Nanobody design against a YolD-like protein

Target, a YolD-like family protein from a Clostridiaceae bacterium: MKLERLITKGVQQNIPIEIQILLWNMQNKLRKQQKEINYLQVYRLEAIQKHLQLIEHTAEQPFYQMSYYCVVENAVTEKVYIIETDYHTKLVETMLLASEY

Starting nanobody (both chains numbered sequentially): QVQLVESGGGLVQAGDSLRLSCAASGRTSRTHAIAWFRQAPGKEREFVAAILSNLGNTYYADSVRGRFTISKDNAKNTVNLRMNSLKSEDTAIYYCAAVNARVNYRNPKPEEVSYWGQGTQVTVSS

Backbone model:
């Protein structure tokens, strides 16, 4: 099954590319740790300081919880989802702002 | 792969209530929403109600709003449709549907459904 990854315009405009890469890396770690993941992955981004980013990654059924503090150029405060869509011939993960859901 | 089994259909009088259940099994973690559709004789399948798997938001077709309630029972892994104040025009085969994609949940299209149940007949006599 082919895996494709997309971002929305809202993500492109509001989430720095450095942080987008971090979220994709956290998604990769999730898929290495769990055979089955929930379609809805929640990433809460909190700017602790200008250069200090907290990222809280949670999901339900199966439960998952992981947090990271990261040094970044410009920390942001946002709620971001990565959602999985199963098109039978391919699997698509889309990164979007919670407000775009 | 998701398997859906409907139950609770039957013959009732106009004004009666009926409760349909949809038991879901298999890999349900990819399912964004469970929906009910119905198909009356000679008509196309039409949307009835939907519930989001994680967020729990509910959506209803205008023709059933206020009379039907969709809910989920996480312990039994079932989605239920309580149908009150039934009318003869509610007579149809009711289908449970799994939607494994983000769609317009106010009006999901049948072609957007990933898995269908076998259907359960509801007949409302006057």
């Amino acid at each position: 099954m082919k895996l494709e990854r997309l971002i929305t315009k809202g993500v492109q405009q509001n989430i720095p590319i450095e942080i987008q890469i971090l979220l994709w890396n956290m998604q990769n770690k999730l898929r290495k740790q769990q055979k089955e993941i929930n379609y809805l992955q929640v990433y809460r981004l909190e700017a602790i300081q200008k250069h200090l980013q907290l990222i809280e990654h949670t999901a339900e059924q199966p439960f998952y919880q992981m947090s990271y503090y990261c040094v970044v150029e410009n920390a942001v405060t946002e709620k971001v989802y990565i959602i999985e869509t199963d098109y039978h011939t391919k699997l698509v993960e889309t990164m979007l702002l919670a407000s775009e859901y | 792969q998701v398997q859906l089994v409907e139950s609770g259909g039957g013959l009732v009088q106009a004004g009666d209530s009926l409760r349909l259940s949809c038991a879901a099994s298999g890999r349900t973690s990819r399912t964004h929403a469970i929906a009910w559709f119905r198909q009356a004789p000679g008509k196309e399948r039409e949307f009835v109600a939907a519930i989001l798997s994680n967020l729990g938001n509910t959506y209803y077709a205008d023709s059933v709003r206020g009379r039907f309630t969709i809910s989920k029972d996480n312990a039994k892994n079932t989605v239920n449709l309580r149908m009150n104040s039934l009318k003869s025009e509610d007579t149809a085969i009711y289908y449970c549907a799994a939607v494994n994609a983000r769609v317009n949940y106010r009006n999901p299209k049948p072609e957007e459904v990933s898995y269908w149940g076998q259907g359960t007949q509801v007949t409302v006599s006057s």

All structures and binding outcomes here are computed predictions, with no experiment behind them.

1. The first round tested L52→V + S53→W + Y115→D. In CDR2, L52 grazed target Y101 and S53 grazed target Y39; Y115 in CDR3 had no steady contact. These mutations severely impaired predicted binding. No reliable pose emerged, perhaps because tryptophan crowded serine's small space. The starting design remained the reference.

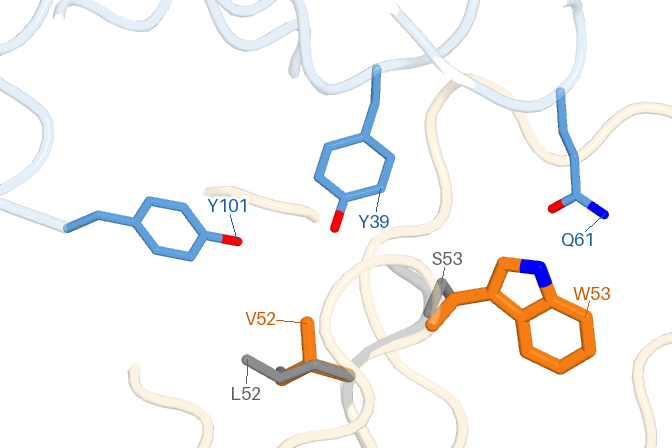
L52→V + S53→W on the reference pose near target Y39, Q61 and Y101, with old side chains gray, new ones orange and target residues blue. The close-ups each come from a single predicted structure, whose polar contacts are dashed; the text counts only contacts that most of the models share.

2. Next came S29→W + Y105→F. S29 in CDR1 hydrogen-bonded to target E36 and the backbones of target I37 and Y39, while Y105 in CDR3 brushed target Y101. The modelled interaction lost much of the reference's strength. The pose became uncertain, plausibly because tryptophan could not fit serine's close polar network.

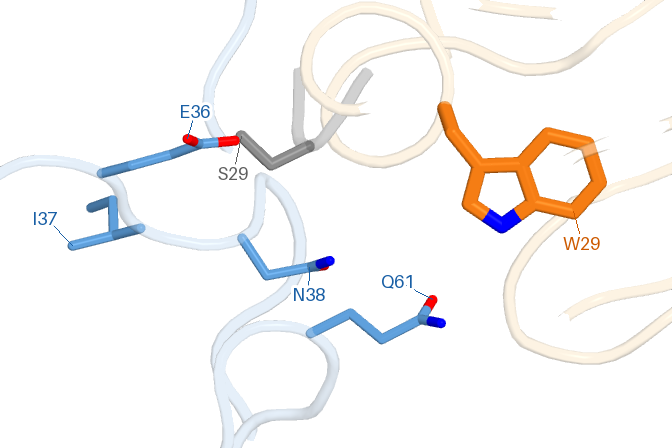
S29→W on the reference pose, beside target E36, I37 and N38.

3. S29→T + T31→I changed that hydrogen-bonding serine and a CDR1 threonine that grazed target Y39. The pair was predicted to enhance affinity and became the reference. T29 kept serine's bonds, and I31 remained marginal. Contacts did not explain the gain, though β-branched threonine may have steadied the loop.

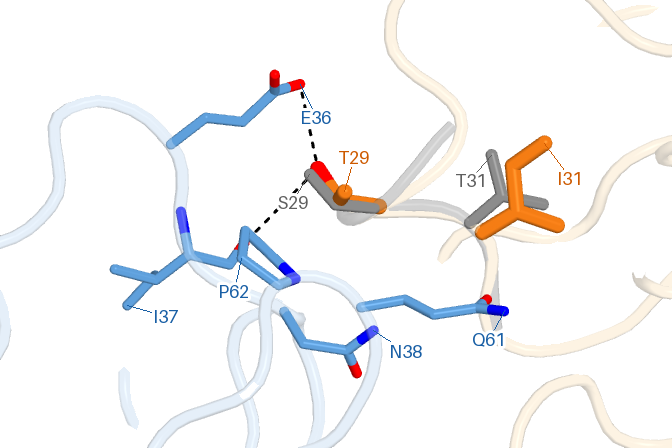
S29→T + T31→I near target E36, I37 and P62.

4. In S53→Y + Y115→W, the serine had skimmed target Y39 and the tyrosine now rested against target H88. The variant was predicted to bind worse and was dropped. Neither new ring found a steady partner. Binder L52 settled against target Y101, but binder N54 lost its hydrogen bonds to target N38 and Y39, suggesting that the ring at 53 disturbed CDR2.

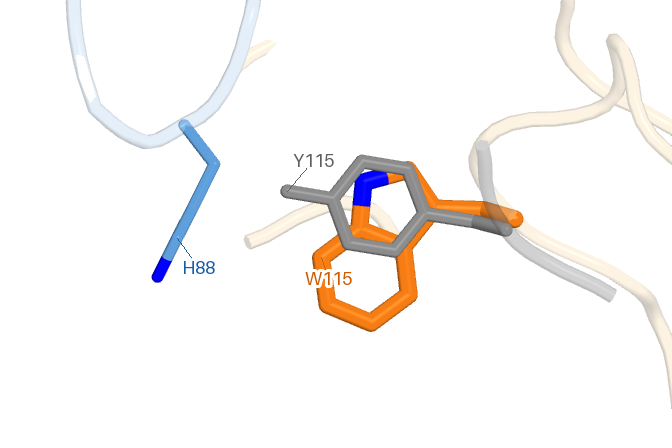
Y115→W with target H88.

5. T29→S + I31→V + A101→P altered the threonine bonded to target E36, I37 and Y39, plus residues grazing target Y39 and T85, respectively. Together they greatly impaired predicted binding. No dependable pose remained. Serine had served at 29 originally and valine was a mild change, so proline's constraint on CDR3 was the likeliest cause.

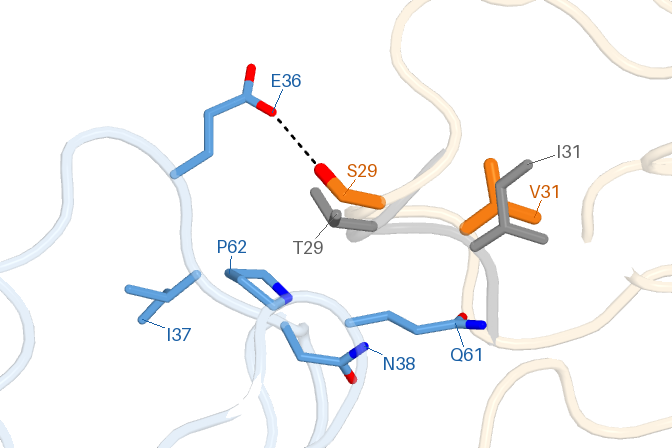
T29→S + I31→V near target E36, I37 and P62.

6. R27→K + N100→Q replaced a CDR1 arginine salt-bridged to target E36 and a CDR3 asparagine lightly touching target E84, T85 and D86. The computed interaction kept roughly the strength of the reference, which stayed in place. K27 lay against target E36 without the bridge, and Q100 remained peripheral. That charge pair appeared dispensable.

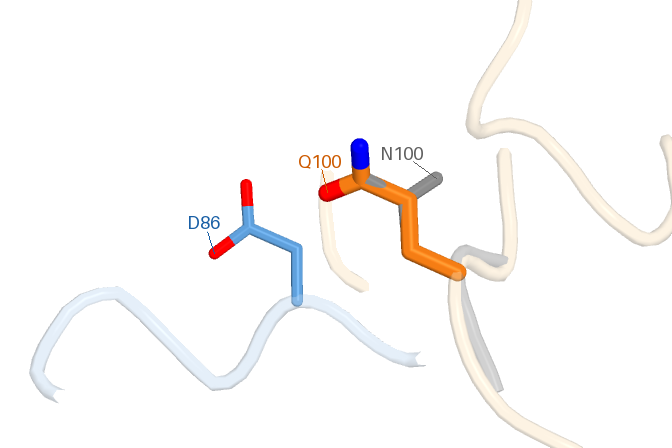
N100→Q beside target D86.

7. S53→M + N54→G changed the serine skimming target Y39 and an asparagine that hydrogen-bonded to target N38 and Y39 and leaned on target L40. This pair was affinity-enhancing in the prediction and became the reference. M53 made little contact, while G54 bonded to target Y39 through its backbone. Binder L55 reached target Y81, and framework N74 met target Q61. Glycine's flexibility may have let CDR2 settle, though neither mutation was tested alone.

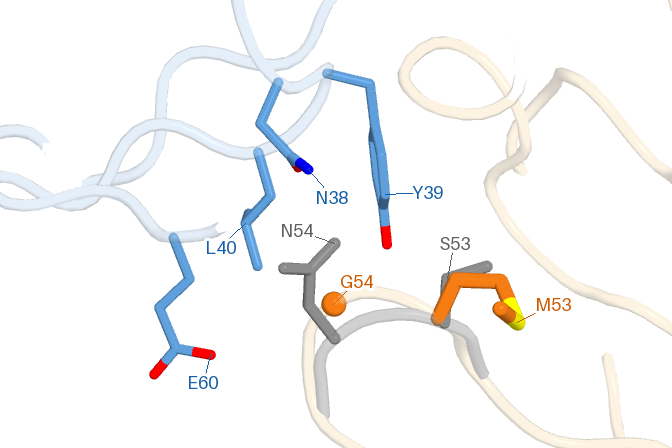
S53→M + N54→G with target N38, Y39, L40 and E60.

8. L55→I + N107→S replaced a CDR2 leucine nestled against target L40, Y81 and Y101, and a CDR3 asparagine without steady contacts. The variant was expected to bind worse and was set aside. I55 missed target Y81, and binder T29 no longer packed against target E36, although framework K72 gained a salt bridge to target E60. Isoleucine's earlier branching probably fitted the hydrophobic patch less well.

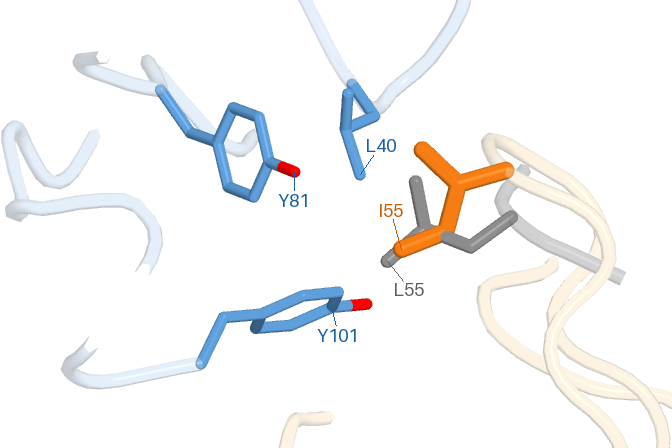
L55→I against target L40, Y81 and Y101.

9. L52→N + L55→I changed two leucines, both lying against target Y101, with L55 also covering target L40 and Y81. The mutations impaired predicted binding, leaving the reference unchanged. N52 hydrogen-bonded to target Y39 and Y101, but I55 retained only target Y101. Lost hydrophobic packing apparently outweighed the new bonds.

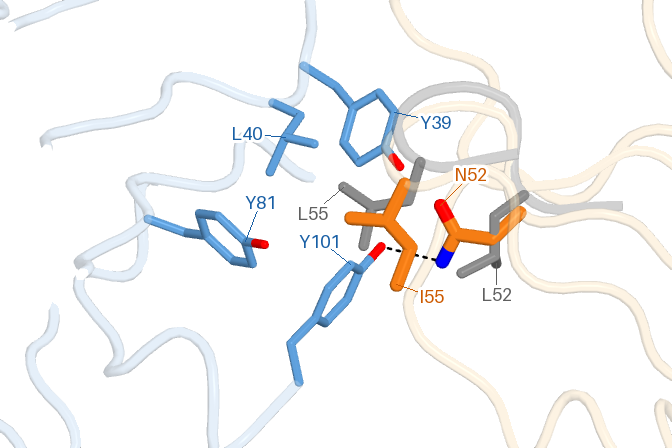
L52→N + L55→I among target Y39, L40, Y81 and Y101.

10. L52→N + P108→I + Y115→P replaced the leucine on target Y101, a CDR3 proline with no steady partner and the tyrosine now just brushing target H88. The modelled interaction gained strength, making this the reference. N52 again bonded to both target tyrosines, and binder K72 paired with target E60, while binder G54 lost its hydrogen bond and T29 its packing against target E36. I108 and P115 made no steady contact but may have reshaped CDR3, so N52 could not take sole credit.

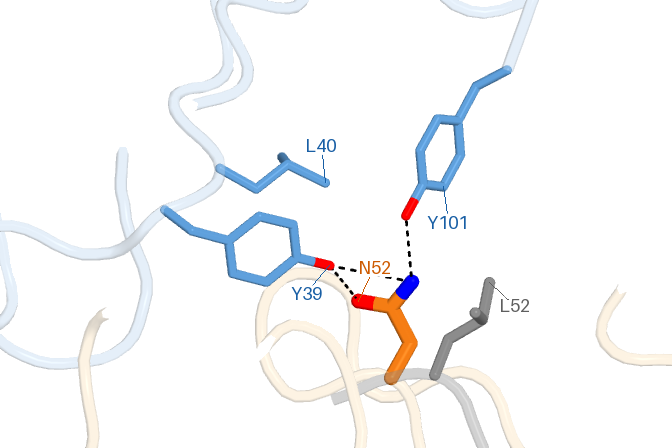
L52→N with target Y39, L40 and Y101.

11. R30→L + L55→P removed a CDR1 arginine that salt-bridged target E84 and D86 and lay against target L91, along with the leucine on the hydrophobic patch. The prediction was strongly affinity-reducing. L30 merely grazed target Y39 and D86, P55 kept only target Y101, and the binder's K72 bridge disappeared. Losing charge complementarity and hydrophobic coverage probably both mattered.

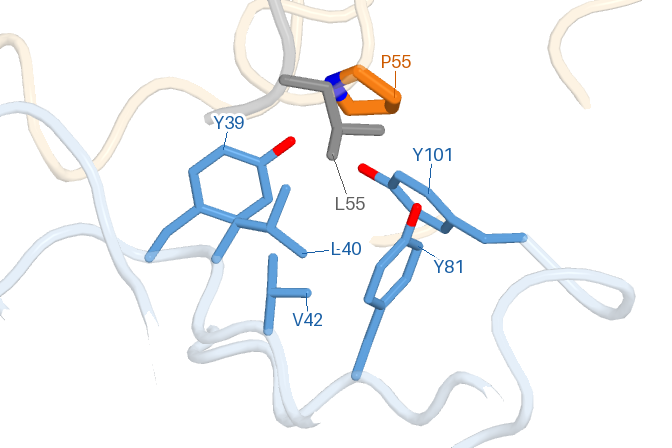
L55→P near target L40, Y81 and Y101.

12. R27→S + I31→V shortened the arginine paired with target E36 and the isoleucine skimming target Y39. The variant was predicted to bind about equally, and the reference was kept. S27 hydrogen-bonded to target E36 as binder T29 lost that bond, and V31 stayed marginal. Position 27 again seemed tolerant.

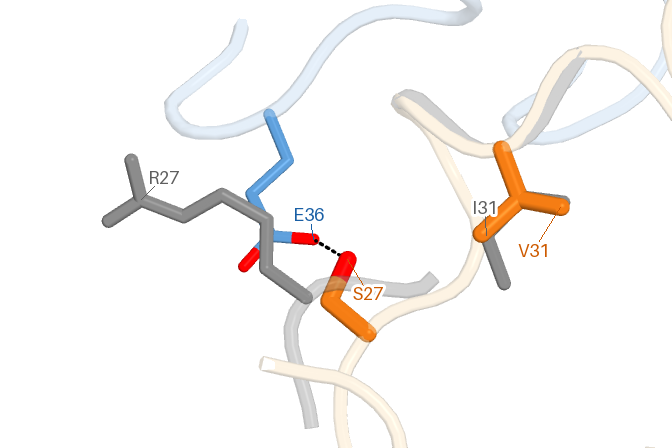
R27→S + I31→V near target E36.

13. I31→L + R102→Y changed that same isoleucine and a CDR3 arginine resting on target Y101. These mutations sharply impaired predicted binding. L31 remained peripheral, while Y102 kept the packing and bonded to the backbone of target E100. Other hydrogen bonds appeared, but framework K72 and N74 lost target E60 and Q61. The contacts did not readily explain so large a drop.

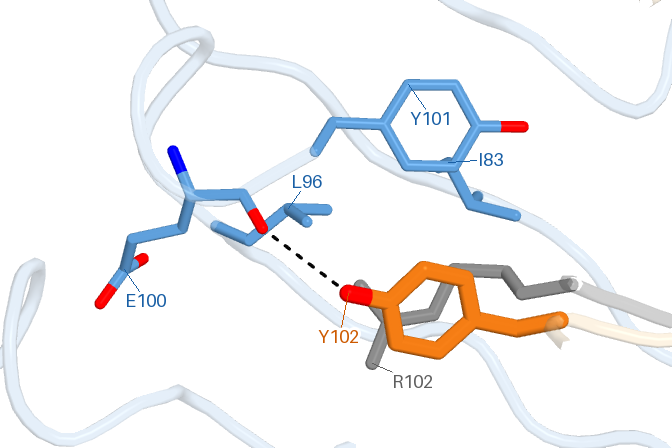
R102→Y with target I83, L96, E100 and Y101.

14. R27→K + I31→Q revisited the residues bridging target E36 and grazing target Y39. The computed interaction fell far below the reference's strength. No trustworthy pose was found. Since K27 had been tolerated in round 6, suspicion fell on polar Q31, which may have destabilized CDR1.

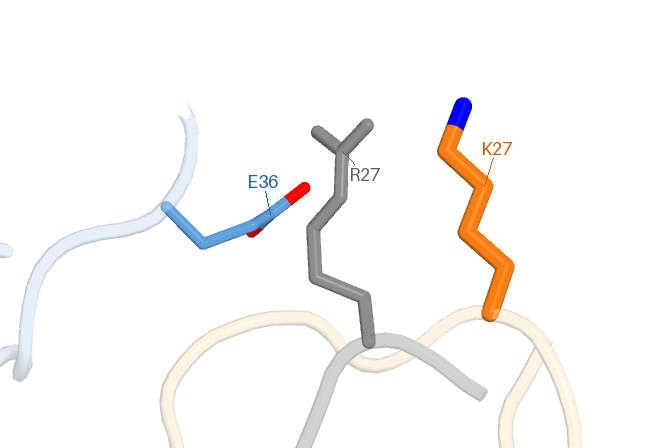
R27→K on the reference pose, beside target E36.

15. H32→V + R102→Y replaced the arginine on target Y101 and a CDR1 histidine that packed against target Y39 and hydrogen-bonded to it and to the backbone of target E84. The pair was predicted to reduce affinity greatly. The pose was unresolved. Valine lacked histidine's ring and side-chain hydrogen bonding, but Y102 had already accompanied a large loss, so either could have been responsible.

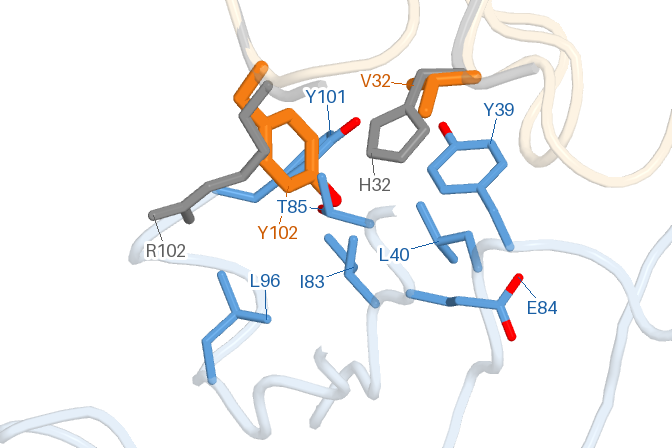
H32→V + R102→Y on the reference pose, near target Y39, E84 and Y101.

16. I31→K + R102→I again changed the residues touching target Y39 and Y101, respectively. The variant was expected to bind far worse. It had no convincing pose. Lysine may have unsettled CDR1, or isoleucine may have lacked arginine's reach and charge near the target's C-terminus.

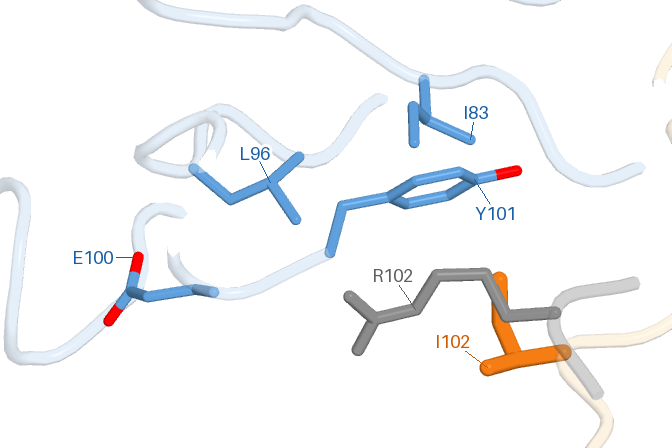
R102→I on the reference pose, near target I83, E100 and Y101.

17. T29→M + M53→F replaced the threonine bonded to target E36, I37 and Y39 and resting on target P62, plus a methionine brushing target N38, Y39 and E60. The mutations heavily impaired predicted binding. M29 packed against target E36 and P62 without hydrogen bonds, while F53's backbone bonded to target N38. Binder R27 and K72 lost their salt bridges, and H32 its bond to target Y39. Added bulk probably disrupted the polar network.

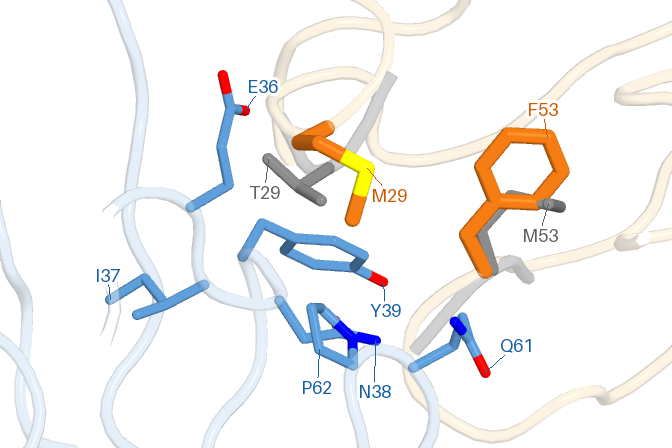
T29→M + M53→F with target E36, N38, Y39 and P62.

18. R27→K + R30→Y exchanged the arginine paired with target E36 and the one paired with target E84 and D86. The modelled interaction was far weaker than the reference's. Y30 only packed against target D86, K27 swung over to bridge that aspartate, and binder T29 lost its bond to target E36. Given position 27's tolerance, losing R30 was the likelier cause.

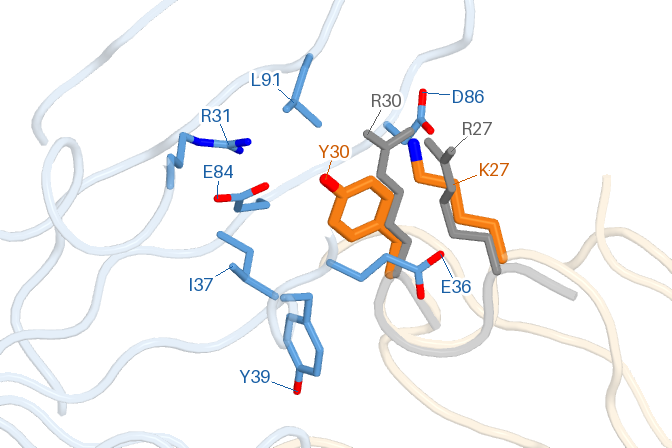
R27→K + R30→Y near target E36, E84, D86 and L91.

The best design came from round 10 and carried S29→T + T31→I + L52→N + S53→M + N54→G + P108→I + Y115→P. It had a confidently modelled interface and was predicted to bind far better than the start.

Final nanobody: QVQLVESGGGLVQAGDSLRLSCAASGRTTRIHAIAWFRQAPGKEREFVAAINMGLGNTYYADSVRGRFTISKDNAKNTVNLRMNSLKSEDTAIYYCAAVNARVNYRNIKPEEVSPWGQGTQVTVSS

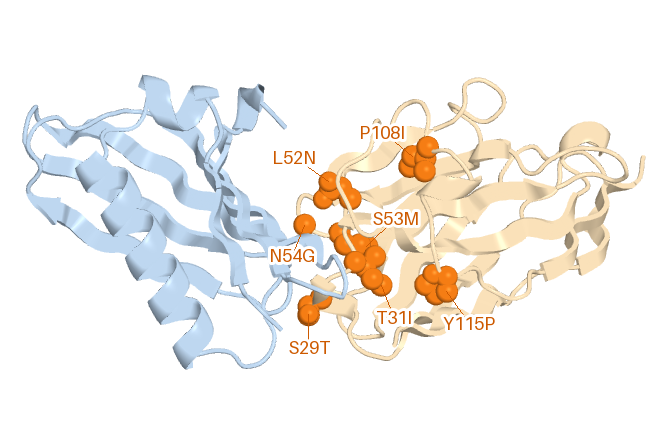
The whole final complex, with the target pale blue, the binder pale orange and side chains differing from the start as orange spheres.

Against this target, the predictions favored a CDR1 with a small hydroxyl residue at 29 for target E36 and the neighboring backbone, arginine at 30 for acidic target E84 and D86, and histidine at 32 against target Y39. In CDR2 they favored leucine at 55 across target L40, Y81 and Y101, with asparagine at 52 bonding to target Y39 and Y101, and methionine and glycine at 53 and 54. Binder R102 on target Y101 and framework K72 and N74 at target E60 and Q61 completed the interface. Binder position 27 tolerated change, and 31 did best with isoleucine or valine.

Although mutations were always tested in combination, the predictions argued against bulk at binder position 29, aromatic rings at 53, long polar side chains at 31, proline at 101, and replacing R30, H32, L55 or R102.